# Mutational analysis of a nanobody designed against RclR

The target was the RCS-specific HTH-type transcriptional activator RclR from Eubacteriales.

Target sequence: MLLAETETIRSQNIETNGVDIERVKTMMQYIHEHYMERLTLGSIANAANISNRECARCFQRCIGISPVNYLNDYRVRMAAQMLLQTSDSVLTISENCGFSSSSYFARVFHDAMNCTPKEYRRDH

Starting nanobody, numbered sequentially along the chain: QLQLVESGGGLVQAGGSMRLSCAASRNIVFYGVGWHRQAPGKQRELVAKIGSSGTTYADSVKGRFTISRDNTKNTVYLQMNSLKVEDTAVYYCAASIYPGLLSYWGQGTQVTVSS

Predicted complex (target, then binder):
């Protein structure tokens, strides 16, 4: 009896609630529509009408990564597409994906893809 | 970080059925999850994937395999029916937040279909 109640409580404590899911969906959509712009944690959080802290907590509970890491991962994905689908320079792609500097872009891309943007374009 | 552990593989006779499980270390509601397989001497190929936009199957398994997820267990399943010898492979679970970018991989589970 006590074990069954404990398991129910633990199960309820682990579950992500529907409000969290809807908030993260809204914030993800905002990121997808605006990734090329200068974004802040505040602008992402405002999309769901929540605080910066709650935005970070929602992302952690629902996805397990920070909103900034989610944004950077999405930007790298878009950059990887542009590298293969266009002849634009690495600098231009970096800027079109919203990165503030090409050196930061190169580091984030390398961390995510285990190669440089130039190597990615050459080898794919 | 997301860790994925496959289970449920083994030996099965042709025509038989088997269910693979992919247990995730975290909530996967926002992840697309796919099964890939690699037969000896062949390239790894997509088998099935499930995400927010629905499911996709390789032509070779369509109608025989079904991918599903259980959000309460953070687990994705591959139900494999009418198994053929050519289904023999190591099956890998992979997950990503974004379609087409597979960020996390399991260790794989062997499926062997004997005639």

All structures were predicted, and all outcomes were computed at the modelled interface rather than measured.

## F30L/G100S

F30L/G100S far outperformed the starting design in silico and became the reference. The start had no reliable placement, whereas the mutant set CDR1 L30 against target I21, V24, K25 and I63, a largely aliphatic patch suited to leucine. In CDR3, the S100 backbone hydrogen-bonded to target R77. Neither mutation was tested alone.

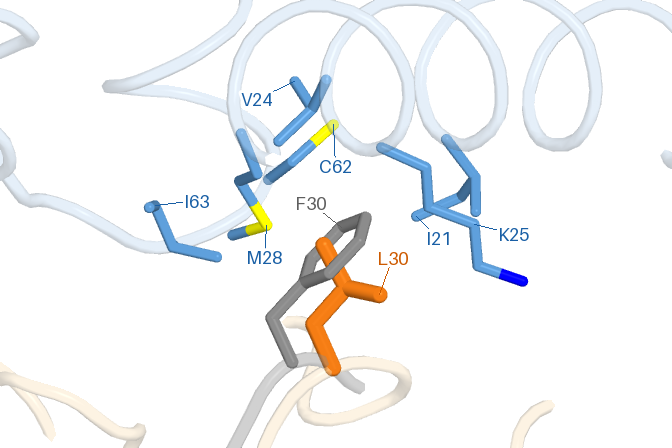
F30L, with the old side chain gray, the new one orange, and target residues including I21, V24, K25 and I63 blue. The close-ups each come from a single predicted structure, whose polar contacts are dashed; some don't hold up in repeat predictions, and the text doesn't count them.

## V29I/L30F/Y98L/S100T

Predicted affinity fell with V29I/L30F/Y98L/S100T, so the reference was retained. Binder F30 additionally reached target M28 and C62, but I29 only grazed target I21. As the pose shifted, binder L98 lost its packing with target R77, T100 lacked the backbone bond to that arginine, and P99 left target Y70, D73 and Y74. These losses probably outweighed the new contacts.

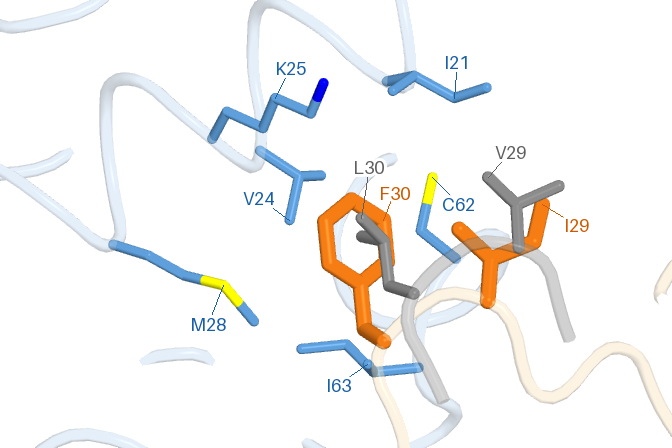
L30F and V29I beside target I21, M28, C62 and I63.

## Y31N/Y98T

Y31N/Y98T was predicted to bind far worse than the reference, and no dependable complex emerged. Binder Y31 had rested on target I63 and hydrogen-bonded to its backbone, while Y98 had lain against target Y74 and R77. Small polar side chains presumably could not replace these broad aromatic surfaces.

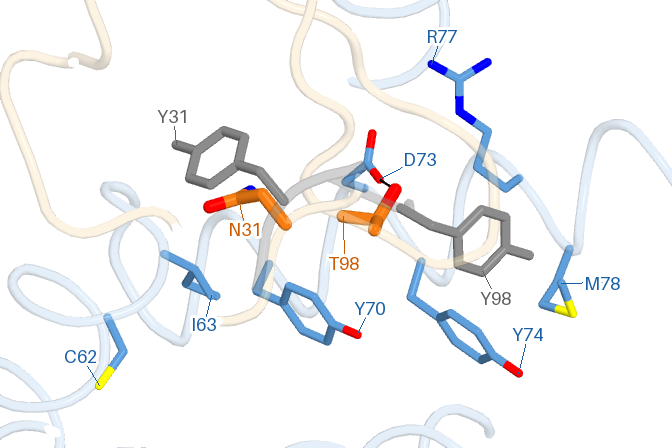
Y98T and Y31N with target I63, Y74 and R77.

## R26Q/Y31E

R26Q/Y31E was far inferior by the score, with an uncertain binding mode. Binder R26 had hydrogen-bonded to the backbone of target Q60 and R61 and, like Y31, contacted target I63. Glutamine may have lacked the reach for those bonds, and glutamate would have brought a charge beside the nonpolar isoleucine.

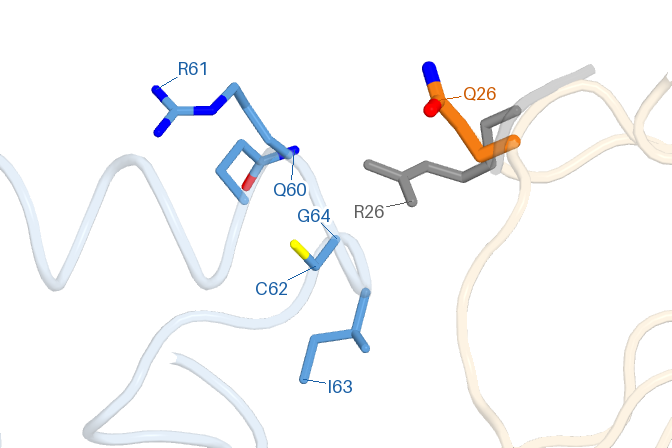
R26Q laid onto the reference pose, near target Q60, R61 and I63.

## L30A/P99H

Predicted binding was much weaker for L30A/P99H, which could not be placed reliably. Alanine removed most of the side chain covering the target patch around I21 and V24. Histidine replaced a compact, rigid proline that had nestled among target Y70, D73, Y74 and R77. Either change could have been responsible.

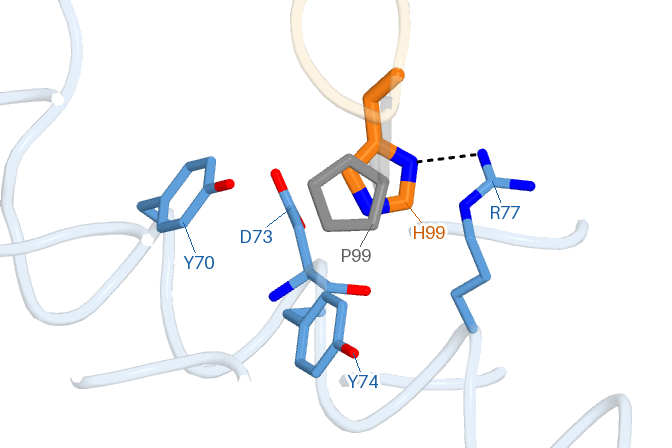
P99H among target Y70, D73, Y74 and R77.

## Y98F/P99G

Y98F/P99G underperformed the reference in silico. Binder F98 exchanged target Y74 for H32 and bonded through its backbone to target Y70, while G99 formed a backbone-to-backbone hydrogen bond with target Y74. Binder S100 switched its hydrogen bonding from target R77 to D73. The new bonds apparently did not offset the lost packing.

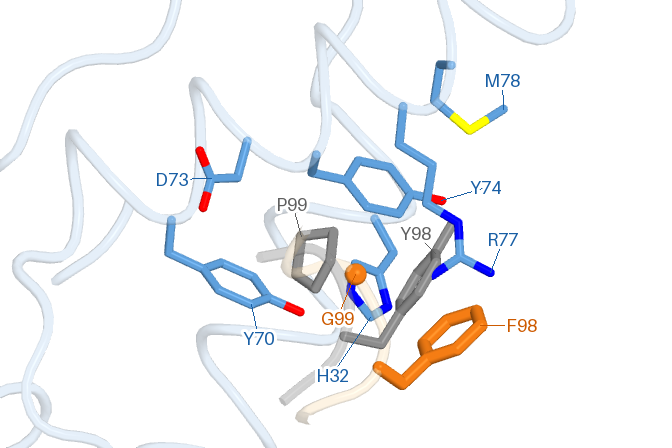
P99G and Y98F near target H32, Y70, Y74 and R77.

## Y98F/P99L

Y98F/P99L was inferior by the score. In a shifted pose, both new side chains met target H32, but L99 kept only Y74 among the proline's target partners. The backbone bonds from binder positions 99 and 100 to target R77 disappeared, and gains at binder I97 and S100 seemed insufficient to compensate.

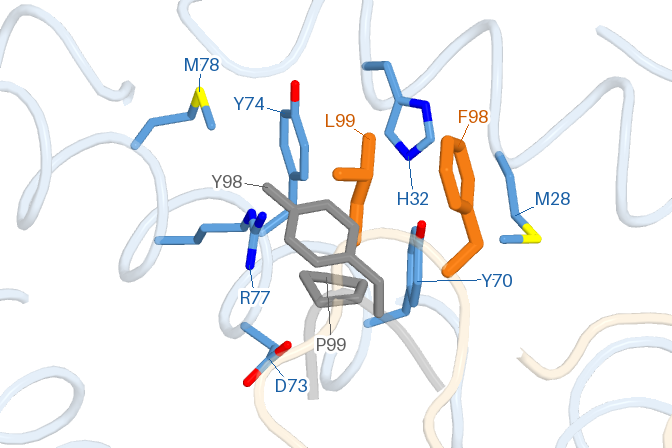
P99L and Y98F with target H32, Y70 and Y74.

## R26Y/P99W

With R26Y/P99W, predicted affinity fell sharply and the model gave no trustworthy orientation. Tyrosine lacked the guanidinium group available to binder R26 for bonding to the target backbone. Tryptophan may also have been too bulky for the proline's site beside target Y70 and Y74.

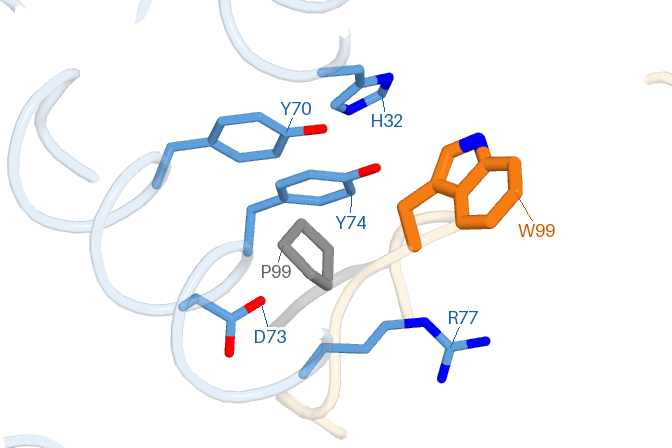
P99W beside target H32, Y70, D73, Y74 and R77.

## L30F/S100E

L30F/S100E underperformed by a wide margin in silico. Binder F30 again extended to target M28 and C62, but E100 lost the backbone bond to target R77 and merely brushed target M113 and Y120. The pose moved, drawing binder P99 away from target Y70, D73 and Y74. Broader contact at position 30 thus did not ensure a better design.

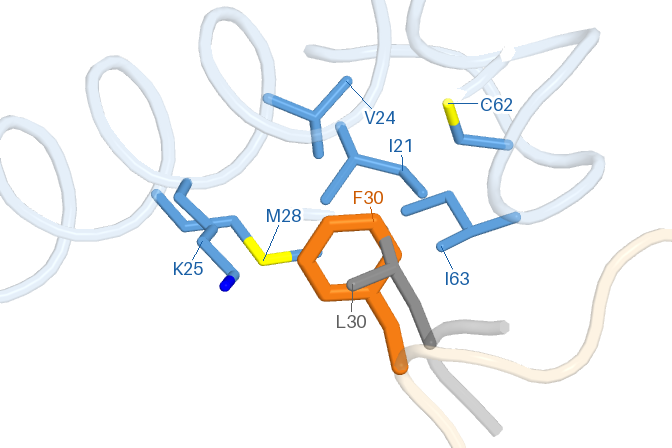
L30F against target I21, V24, M28 and I63.

## R26Q/Y31R/P99D/L101R

R26Q/Y31R/P99D/L101R was predicted to bind much worse, and its placement was unresolved. Besides removing binder R26, it put charges at packing positions. Binder D99 might have been repelled by target D73, and R101 by target R77, which the original leucine had contacted along with target A112 and M113.

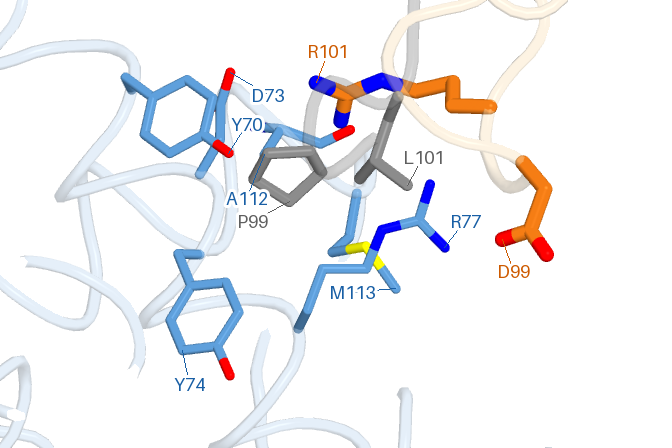
P99D and L101R laid onto the reference pose, near target D73, R77, A112 and M113.

## Y31I/L101F

Y31I/L101F proved far inferior by the score and yielded no credible complex. Hydrophobicity alone was evidently insufficient. Branched I31 may have fitted target I63 less well than a flat ring, or F101 may have crowded the surface formed by target R77, A112 and M113.

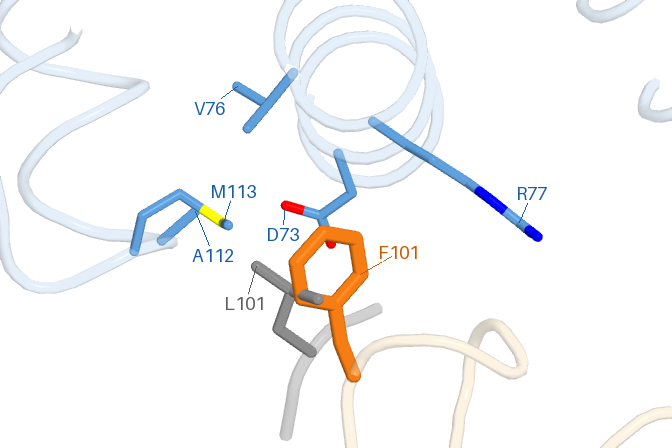
L101F near target V76, R77, A112 and M113.

## V29I/L30F/I97P/P99G

Predicted affinity was essentially unchanged by V29I/L30F/I97P/P99G, and the reference remained F30L/G100S. Binder I29 and P97 preserved contacts with target I21 and I63, respectively, while F30 added target M28 and C62. In the shifted pose, binder G99 made only glancing contacts, S100 lost its bond to target R77, and Y98 traded its packing for a backbone bond to target Y70. Gains and losses appeared to cancel.

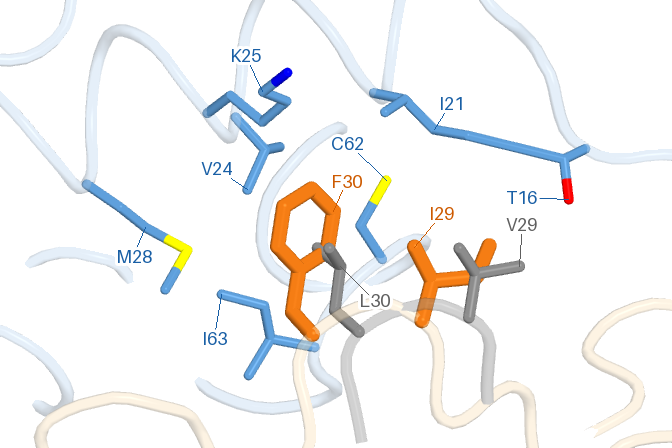
L30F and V29I with target I21, V24, M28 and C62.

## R26L/Y31W

Predicted binding was weaker for R26L/Y31W. Binder L26, lacking side-chain donors, lost the bonds to target Q60 and R61. Binder W31 stayed on target I63 but bonded to the backbone of target C62 instead. The pose shifted, and binder I97, Y98 and P99 each lost a packing partner, suggesting that the fit of CDR1 influenced that of CDR3.

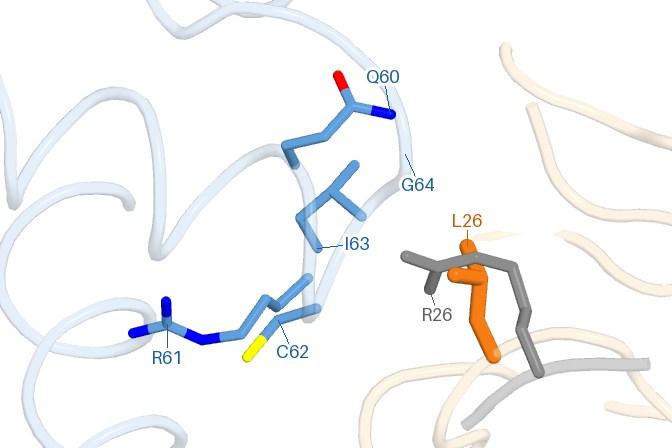
R26L beside target Q60, R61, I63 and G64.

## Y31F/G54T/I97P/P99G

Y31F/G54T/I97P/P99G was superior by the score and became the reference. Binder F31 and P97 both lay against target I63, although the tyrosine's hydrogen bond was gone, and T54 in CDR2 made no persistent target contact. Binder G99 only skimmed the surface in an altered pose. Binder Y98 left target Y74 and R77 and formed a backbone bond to target Y70, while S100 met that ring and hydrogen-bonded to target D73.

Rigid P97 and flexible G99 may together have favored this loop shape. However, the same pair had appeared in a mutant with no net gain, so it could not be credited alone.

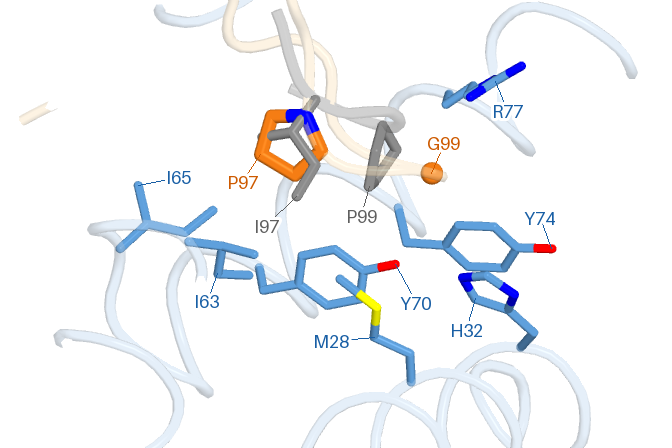
P99G and I97P among target H32, I63, Y70 and Y74.

## N27W/G99F

Relative to the new reference, N27W/G99F was predicted to bind far worse. Both binder positions had made only light contact; now W27 pressed against target I14, N17 and I21, and F99 against target H32, Y74 and R77. These added contacts did not explain the decline.

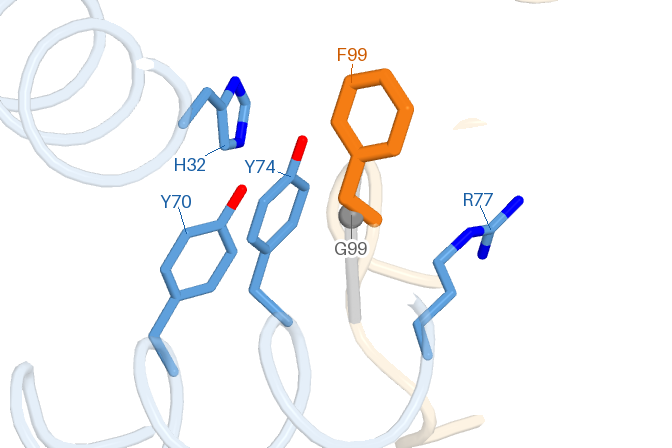
G99F with target H32, Y70, Y74 and R77.

## L30I/F31W

Predicted affinity dropped steeply with L30I/F31W, and no reliable binding mode remained. Binder L30 had spanned target I21, V24, K25, M28 and I63, with binder F31 sharing the last of these. Branching nearer the backbone at 30, a larger ring at 31, or both may have spoiled this fit.

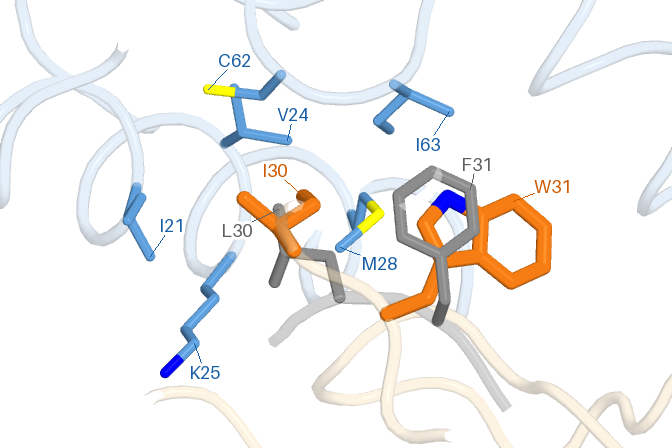
L30I and F31W near target I21, V24, M28 and I63.

## V33L/L102H

V33L/L102H outperformed the reference in silico and was retained. Binder L102 had only grazed target I65 and D73, whereas H102 settled against I65, perhaps helped by its flat ring. Binder N27 also closed onto target I21. Binder L33, like the valine before it, had no sustained target contact, so any contribution from it was probably indirect.

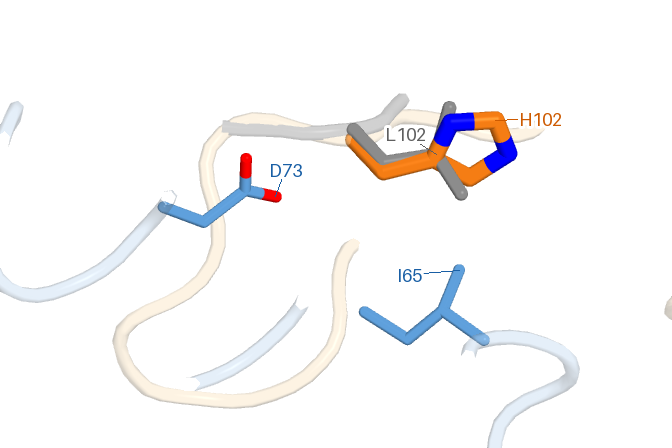
L102H beside target I65 and D73.

## Final design and interface requirements

The best design, F30L/Y31F/V33L/G54T/I97P/P99G/G100S/L102H, was predicted to bind far better than the start and had a confidently modelled interface.

Final sequence: QLQLVESGGGLVQAGGSMRLSCAASRNIVLFGLGWHRQAPGKQRELVAKIGSSTTTYADSVKGRFTISRDNTKNTVYLQMNSLKVEDTAVYYCAASPYGSLHSYWGQGTQVTVSS

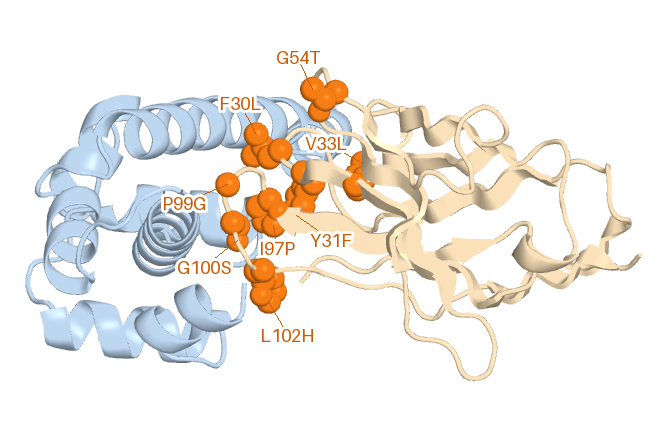
The final complex, with the target pale blue, the binder pale orange and side chains differing from the start as orange spheres.

In CDR1, the predictions favored leucine at 30 on the target patch of I21, V24, K25, M28 and I63, supported by binder N27 and V29 against target I21. They also favored phenylalanine or tyrosine at 31 over target I63, and arginine at 26 as a long hydrogen-bond donor to the backbone of target R61.

In CDR3, the preferred arrangement combined proline at 97 on target I63 with glycine at 99. Hydrogen bonds ran from the binder Y98 backbone to target Y70, from small, polar S100 and the L101 backbone to target D73, and from binder Y104 to the backbone of target I63. Aliphatic L101 covered target D73, V76 and R77, and the ring of binder H102 covered target I65.

The predictions disfavored mutants that replaced binder R26, put alanine or isoleucine at 30, placed tryptophan or a nonaromatic residue at 31, added bulk at 99, or introduced charge at 99–101. Because every mutant carried several mutations, these preferences were inferred from combinations.